Antibody Fv variants against a Pseudomonas antirepressor domain protein

Target, an antirepressor protein C-terminal domain-containing protein from Pseudomonas: MNRTVKEAAQVLGIAESKLRDHLRSIKALNRDGTLAARHIGGGKLFMDSRVTTPERLGIRKHYAVLKVTEAGIDWLAKQLGIEIKEIPQKDSAA

Starting Fv: VH: QVQLVQSGAEVKKPGASVKVSCKAFGYTLTYGYVHWVRQAPGQGLEWVGWILMAEGNTNYAQKFQGRVTMTRDTSISTAYMELSRLRSDDTAVYYCARFNWRLGAFDIWGQGTMVTVSS VL: DIQMTQSPSSVSASVGDRVTIACRASESISNDLNWYQQRPGKAPQLLIYAASNLHSGVPSRFSGSGSGTDFTLTINSLQPEDFATYYCQQDKKMRATFGGGTKLEIK

The site on the target includes helical residues Lys18, Asp21, His22, Ser25, Lys78, Gln79 and Leu80, along with loop residues such as Ile14, Gly81, Ile82 and Glu83. Numbering runs sequentially along each chain, without an antibody scheme. All structures and binding effects here come from computed models of the complex, not from measurement. Each mutant is made from and compared with the incumbent, the best design so far.

1. Q: What does VH p.Tyr33Gln do in CDR-H1? A: It ranks worse, and the starting design remains the incumbent. VH Tyr33 lies against target His22 and hydrogen-bonds to it, whereas the mutant cannot be placed reliably. Glutamine can also form hydrogen bonds, so the missing aromatic ring may be the problem.

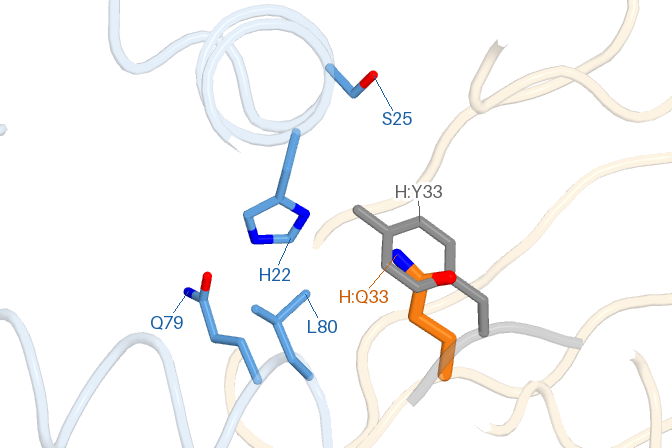
VH p.Tyr33Gln, with the old side chain in gray, the new one in orange, and target His22, Ser25, Gln79 and Leu80 in blue. Only one of the repeated predictions is pictured each time, with dashes for its possible hydrogen bonds; a bond that most other predictions lack is treated as absent in the text.

2. Q: How does VH p.Tyr31Ile, in the same loop, fare? A: It is predicted to stabilize the complex and becomes the incumbent. The tyrosine rests on target Lys78, while isoleucine only grazes target Leu80. VH Thr30 and Arg102 gain hydrogen bonds to the target backbone at Lys78 and Leu12, respectively, and VH Ala54 meets target Gln79. VH Gly32 loses its backbone bond to that glutamine, and VH Asn57 its packing against target Ser25. The benefit seems indirect, perhaps because a smaller side chain lets the loops resettle.

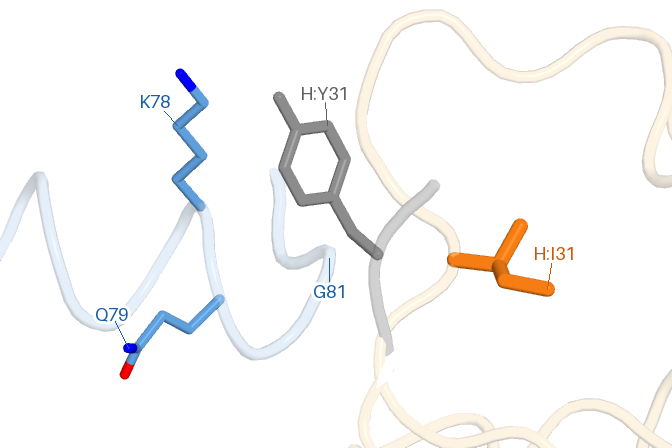
VH p.Tyr31Ile beside target Lys78, Gln79 and Gly81.

3. Q: What follows from VH p.Ile31Trp/p.Trp101Asp? A: The modelled interaction gets much weaker. In the incumbent, VH Ile31 makes little contact, but VH Trp101 in CDR-H3 nestles among target Ile14, Lys18, Leu80 and Ile82. The mutant has no dependable pose. Aspartate probably suits that largely nonpolar patch poorly, although the added bulk at VH 31 may share the blame.

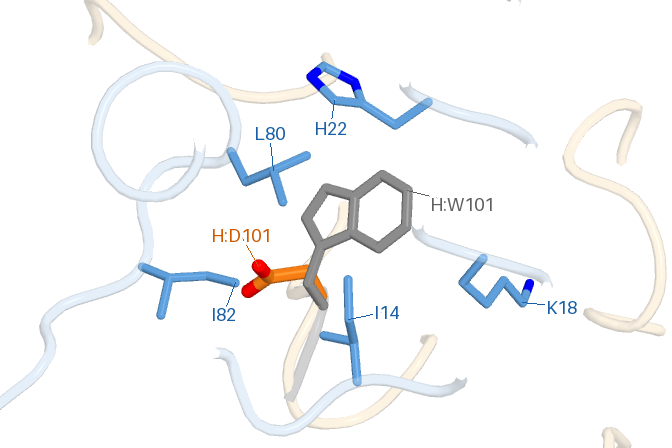
VH p.Trp101Asp laid onto the earlier design's pose, with target Ile14, Lys18, His22, Leu80 and Ile82.

4. Q: And VH p.Trp101Arg on its own? A: It ranks far worse, and its docking is uncertain. This time the loss belongs to VH 101 alone. Arginine is long, but it brings a positive charge near target Lys18 and presumably cannot cover target Ile14, Leu80 and Ile82 as an aromatic ring does.

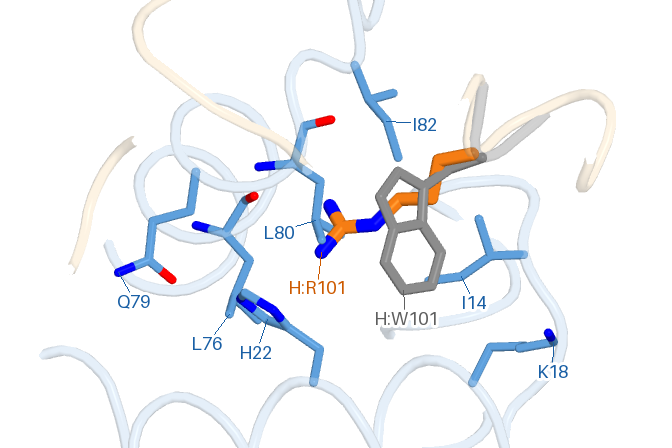
VH p.Trp101Arg superimposed on the earlier pose, with target Ile14, Lys18, His22, Leu76, Gln79, Leu80 and Ile82.

5. Q: Where does VH p.Gly32Gln/p.Trp101Glu rank? A: Far below the incumbent. VH Gly32 in CDR-H1 only skims target Gln79, Leu80 and Gly81, and the mutant's model is too uncertain to show new contacts. A charge in place of the VH Trp101 ring is a likely cause, but this pair does not separate the two replacements.

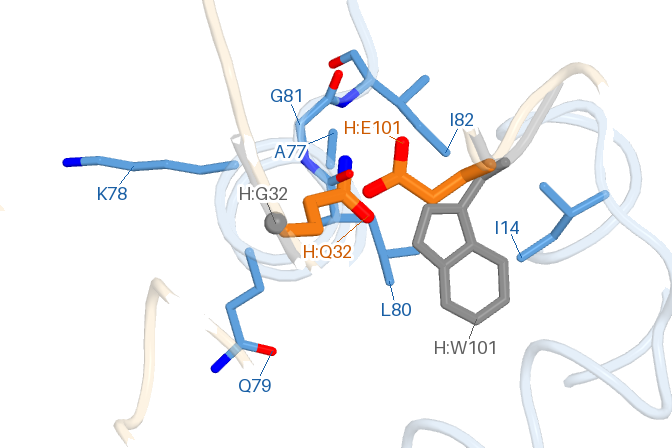
VH p.Gly32Gln/p.Trp101Glu laid onto the earlier pose, with target Ile14 and Ala77 through Ile82.

6. Q: What is the effect of VH p.Leu29Val/p.Tyr33Thr, both in CDR-H1? A: The pair is predicted to destabilize the complex severely, and no clear binding mode emerges. VH Leu29 has only a glancing contact with target Ile82 to lose, whereas VH Tyr33 engages target His22 closely. Threonine keeps a hydroxyl but is probably too short to do the same job.

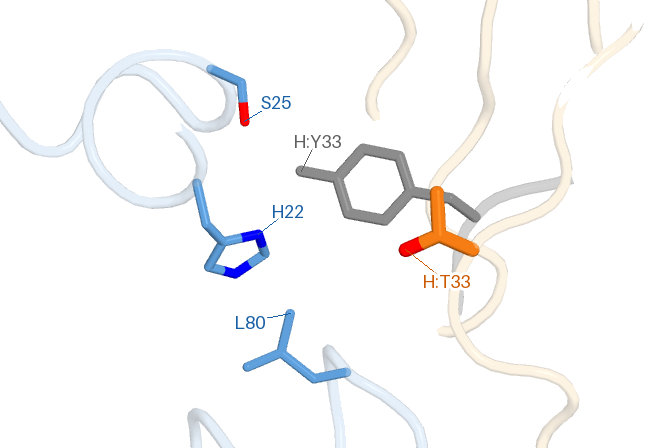
VH p.Tyr33Thr near target His22, Ser25 and Leu80.

7. Q: How does VH p.Gly32Asp/p.Glu55Asp compare? A: It ranks far worse, with no trustworthy pose. In CDR-H2, VH Glu55 hydrogen-bonds to target Gln79, which the shorter aspartate may not reach. Aspartate at VH 32 could also press a charge against the target backbone around Leu80. Either replacement, or both, could be responsible.

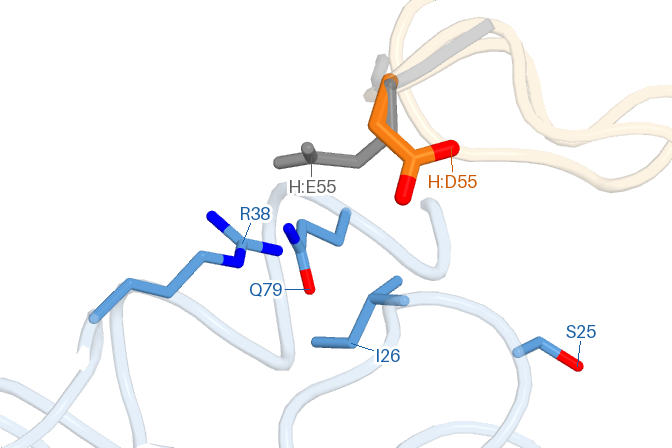
VH p.Glu55Asp overlaid on the earlier pose, with target Ser25, Ile26, Arg38 and Gln79.

8. Q: What happens with VH p.Gly32Leu/p.Asn57Gln? A: The modelled interaction weakens greatly, and the Fv's placement becomes unreliable. VH Asn57 in CDR-H2 hydrogen-bonds to the backbone of target Ser25, and an extra methylene could misalign its amide. Branched leucine may also fit poorly at VH 32, but neither effect is isolated.

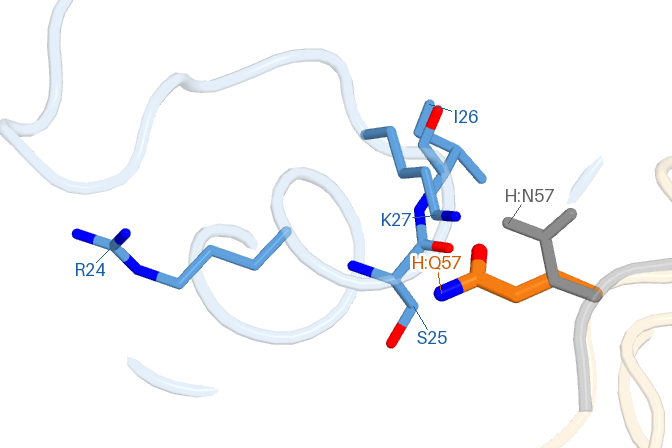
VH p.Asn57Gln laid onto the earlier pose, with target Arg24, Ser25, Ile26 and Lys27.

9. Q: What about VH p.Tyr33Ser/VL p.Lys93Ser? A: This mutant ranks far worse and yields no convincing pose. VL Lys93 in CDR-L3 has no consistent partner on the target. Suspicion therefore falls mainly on VH 33, where serine is unlikely to replace tyrosine's packing and hydrogen bond with target His22.

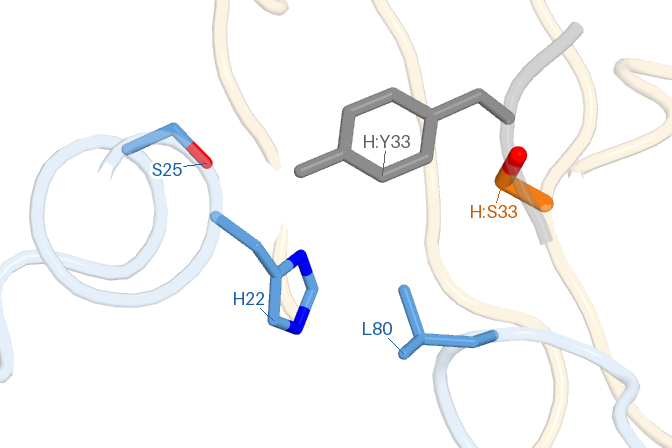
VH p.Tyr33Ser with target His22, Ser25 and Leu80.

10. Q: What does VH p.Phe99Tyr/VL p.Asp91Asn do in the two CDR3 loops? A: The modelled interaction gets stronger, and both replacements are carried forward. VH Tyr99 brushes target Lys18, where phenylalanine has no stable contact. VL Asn91 trades aspartate's salt bridge to that lysine for a hydrogen bond and keeps its backbone bond, while the VL Lys92 backbone adds another. Well-placed neutral acceptors may serve the lysine at least as well as a charge here, though neither replacement can be credited alone.

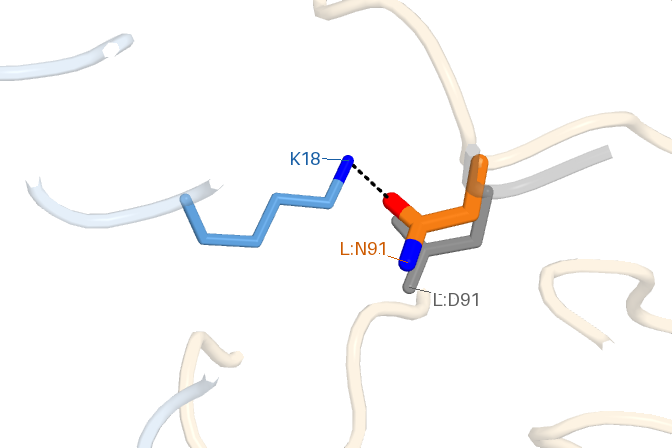
VL p.Asp91Asn beside target Lys18.

11. Q: How does VH p.Gly32Gln/p.Leu52Gln fare? A: It ranks about the same, so the incumbent stays. VH Gln32 lies along target Gln79, Leu80 and Gly81. In CDR-H2, VH Gln52 exchanges leucine's packing against target His22 for a hydrogen bond to the target Gln79 backbone. VH Arg102 gains contact with target Ile82, but VH Ala54 loses its packing, and VH Asn57 and VL Asn91 each lose a hydrogen bond. Gains and losses appear to cancel, and glycine is evidently not essential at VH 32 in this setting.

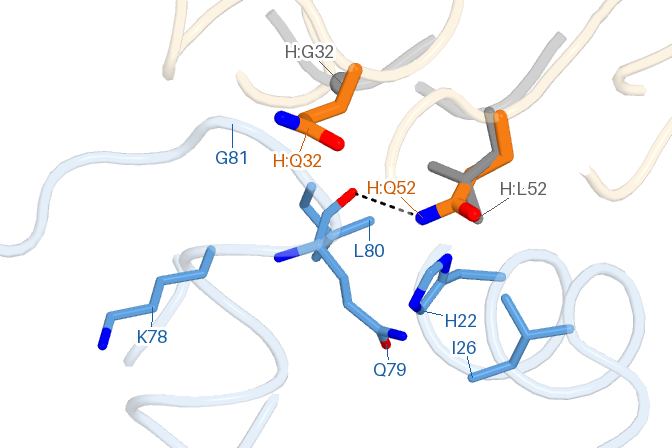
VH p.Gly32Gln/p.Leu52Gln with target His22, Ile26 and Lys78 through Gly81.

12. Q: What follows from VH p.Leu52Ile/VL p.Lys93Asp? A: It ranks better and takes over as the incumbent. Packing at VH 52 shifts from target His22 to Ser25, and VH Glu55 settles against target Gln79. VL Lys93 grazes target Lys18, whereas VL Asp93 makes no lasting contact. That target lysine gains a salt bridge with VL Asp32 and loses its bond to the VL Asn91 side chain. A better CDR-H2 fit or reduced charge repulsion could explain the gain.

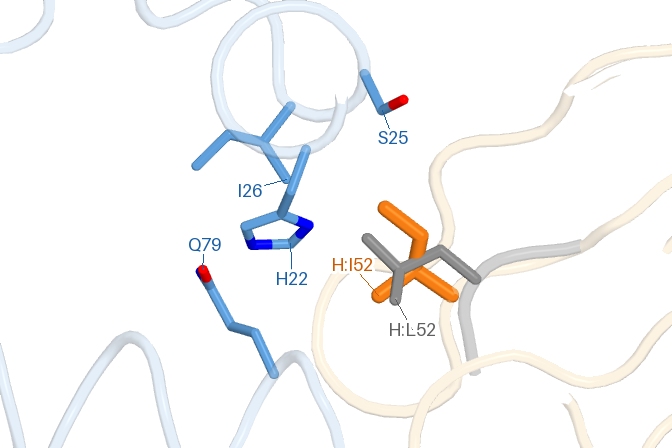
VH p.Leu52Ile among target His22, Ser25, Ile26 and Gln79.

13. Q: What is the effect of VH p.Tyr33Thr/VL p.Asp32Glu? A: The complex is predicted to be much less stable, and its geometry is unresolved. The replacements alter both the tyrosine holding target His22 and the CDR-L1 aspartate paired with target Lys18. Glutamate preserves the charge, so the missing tyrosine is again the likelier cause, although the longer acid may contribute.

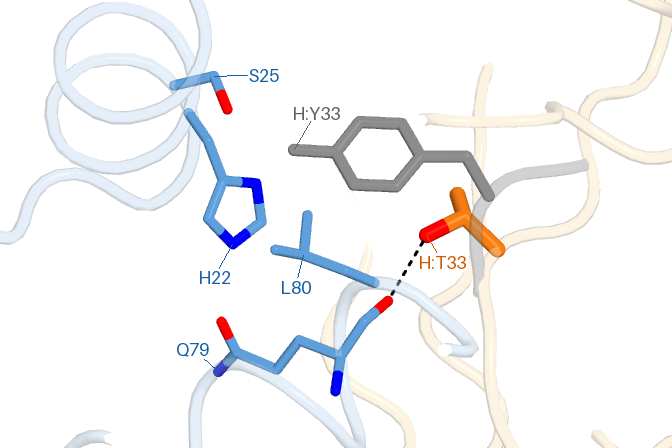
VH p.Tyr33Thr with target His22, Ser25, Gln79 and Leu80.

14. Q: How does VH p.Thr30Asp/p.Ile31His, in CDR-H1, compare? A: The modelled interaction gets weaker. VH Thr30 rests against target Lys78 and hydrogen-bonds to its backbone, while aspartate hardly reaches it despite the opposite charge. VH His31 contacts target Lys78 and Gly81, where isoleucine only skims the latter. VH Gly32 regains its backbone bond with target Gln79 and VH Arg102 meets target Gly13, but VH Leu29 and Arg102 both let go of target Glu83. The loop seems to return toward its starting arrangement.

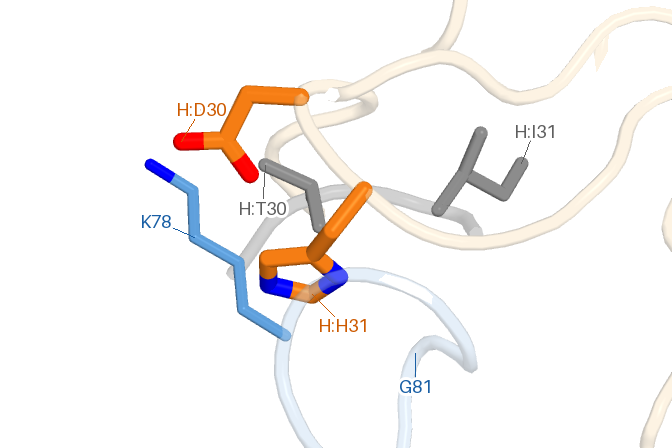
VH p.Thr30Asp/p.Ile31His, with the old binder laid onto the new pose, beside target Lys78 and Gly81.

15. Q: What happens with VH p.Trp101Phe/VL p.Asp93Lys? A: Predicted stability is essentially unchanged, and the incumbent is kept. VH Phe101 still covers target Ile14, Lys18 and Leu80, though not His22 or Ile82. The restored VL Lys93 brushes target Lys18, which loses its salt bridge with VL Asp32 but gains contacts with VL Asn91 and Met94. VH Glu55 also reaches target Ile26. A smaller aromatic ring appears sufficient, at least in this combination.

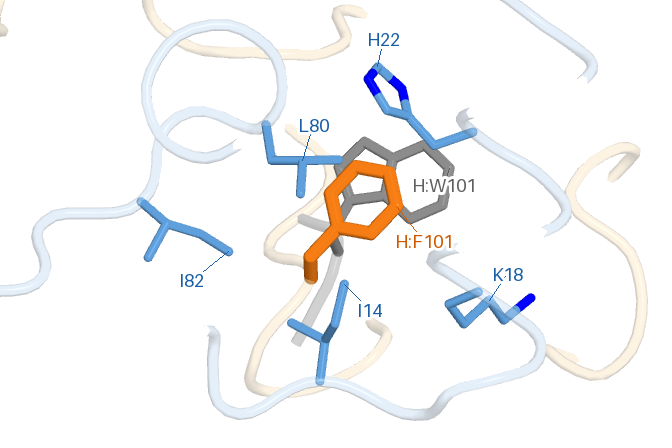
VH p.Trp101Phe against target Ile14, Lys18, His22, Leu80 and Ile82.

16. Q: Where does VH p.Ala54His/VL p.Asn91Arg rank? A: Far worse than the incumbent. In CDR-H2, VH His54 leans on target Lys78 instead of alanine's partner, Gln79. VL Arg91 loses the backbone hydrogen bond to target Lys18 and scarcely contacts it, and VH Arg102 loses its bond to the target Glu83 backbone. Repulsion between VL Arg91 and target Lys18 is plausible, as is crowding by the histidine.

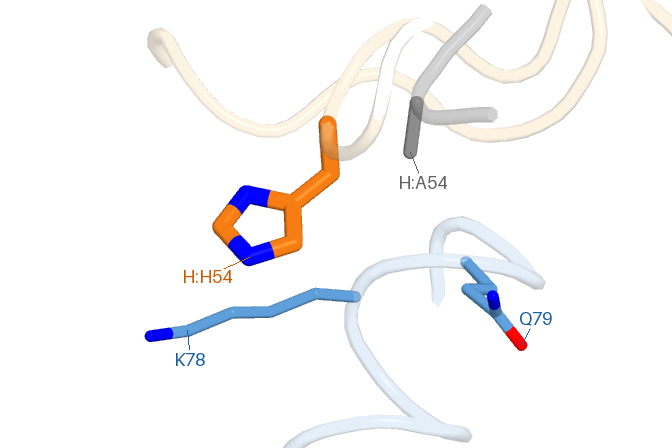
VH p.Ala54His near target Lys78 and Gln79.

17. Q: What does VH p.Glu55Gln do? A: The modelled interaction holds about level, and the replacement is not adopted. Glutamine keeps glutamate's packing against target Gln79 but drops the hydrogen bond. This suggests that neither that bond nor the negative charge contributes much.

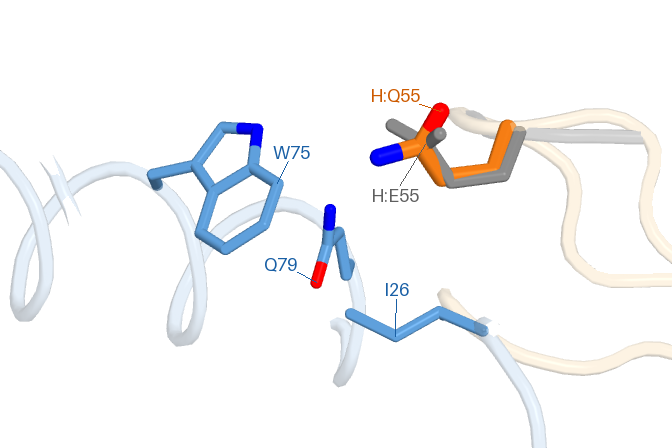
VH p.Glu55Gln with target Ile26, Trp75 and Gln79.

18. Q: And VH p.Trp101Phe on its own? A: It ranks about the same, leaving the incumbent in place. Phenylalanine again keeps target Ile14, Lys18 and Leu80 and gives up His22 and Ile82. VH Thr28 and Tyr33 gain hydrogen bonds to target Glu83 and Ser25, respectively, while the VL Asp32 salt bridge disappears. Set beside mutant 15, this implies that the charge at VL 93 matters little, at least alongside VH Phe101.

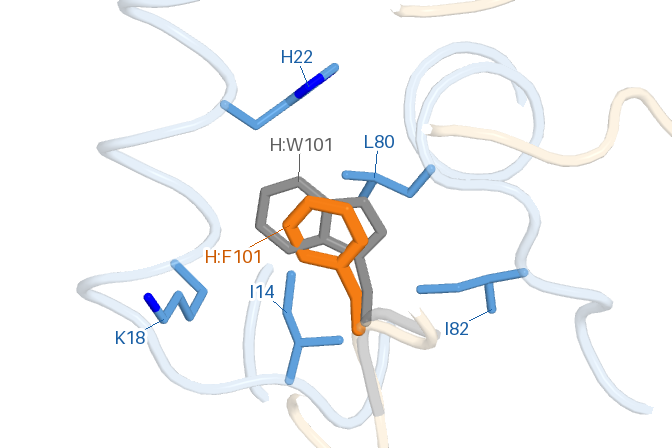
VH p.Trp101Phe with target Ile14, Lys18, His22, Leu80 and Ile82.

The best design overall is mutant 12, which ranks far better than the start and has a confidently predicted interface. It carries VH p.Tyr31Ile/p.Leu52Ile/p.Phe99Tyr and VL p.Asp91Asn/p.Lys93Asp.

Final Fv: VH: QVQLVQSGAEVKKPGASVKVSCKAFGYTLTIGYVHWVRQAPGQGLEWVGWIIMAEGNTNYAQKFQGRVTMTRDTSISTAYMELSRLRSDDTAVYYCARYNWRLGAFDIWGQGTMVTVSS VL: DIQMTQSPSSVSASVGDRVTIACRASESISNDLNWYQQRPGKAPQLLIYAASNLHSGVPSRFSGSGSGTDFTLTINSLQPEDFATYYCQQNKDMRATFGGGTKLEIK

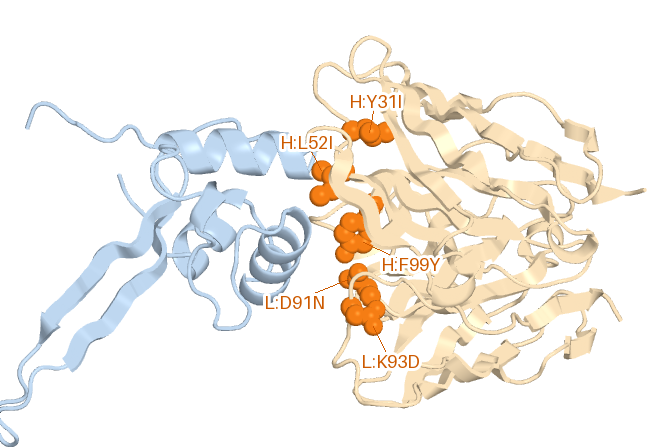
The whole final complex, with the target in pale blue, the binder in pale orange and the side chains that differ from the start as orange spheres.

Against this target, the predictions favor two aromatic anchors. One is tyrosine at VH 33, packing and hydrogen-bonding with target His22, and every mutant lacking it ranks worse. The other is tryptophan or phenylalanine at VH 101, covering target Ile14, Lys18 and Leu80.

Around target Lys18, the models favor hydrogen-bond acceptors and a nearby acid, supplied by the backbones of VL Asn91 and Lys92 and by VL Asp32, although that salt bridge can be lost without a clear cost. Near target Lys78, they favor threonine at VH 30 to bond with the backbone, and isoleucine over tyrosine at VH 31. In CDR-H2, VH Trp50, Ile52 and Asn57 meet target Ser25, while VH Ala54 and either glutamate or glutamine at VH 55 meet target Gln79. The support for VH Tyr99 with VL Asn91, and for VH Ile52 with VL Asp93, comes from paired replacements.

The predictions argue most clearly against a charged residue at VH 101 and a smaller polar one at VH 33. With less certainty, because each appears only in a pair, they also disfavor arginine at VL 91 and, in VH, aspartate at 30, aspartate or leucine at 32, histidine at 54, aspartate at 55 and glutamine at 57.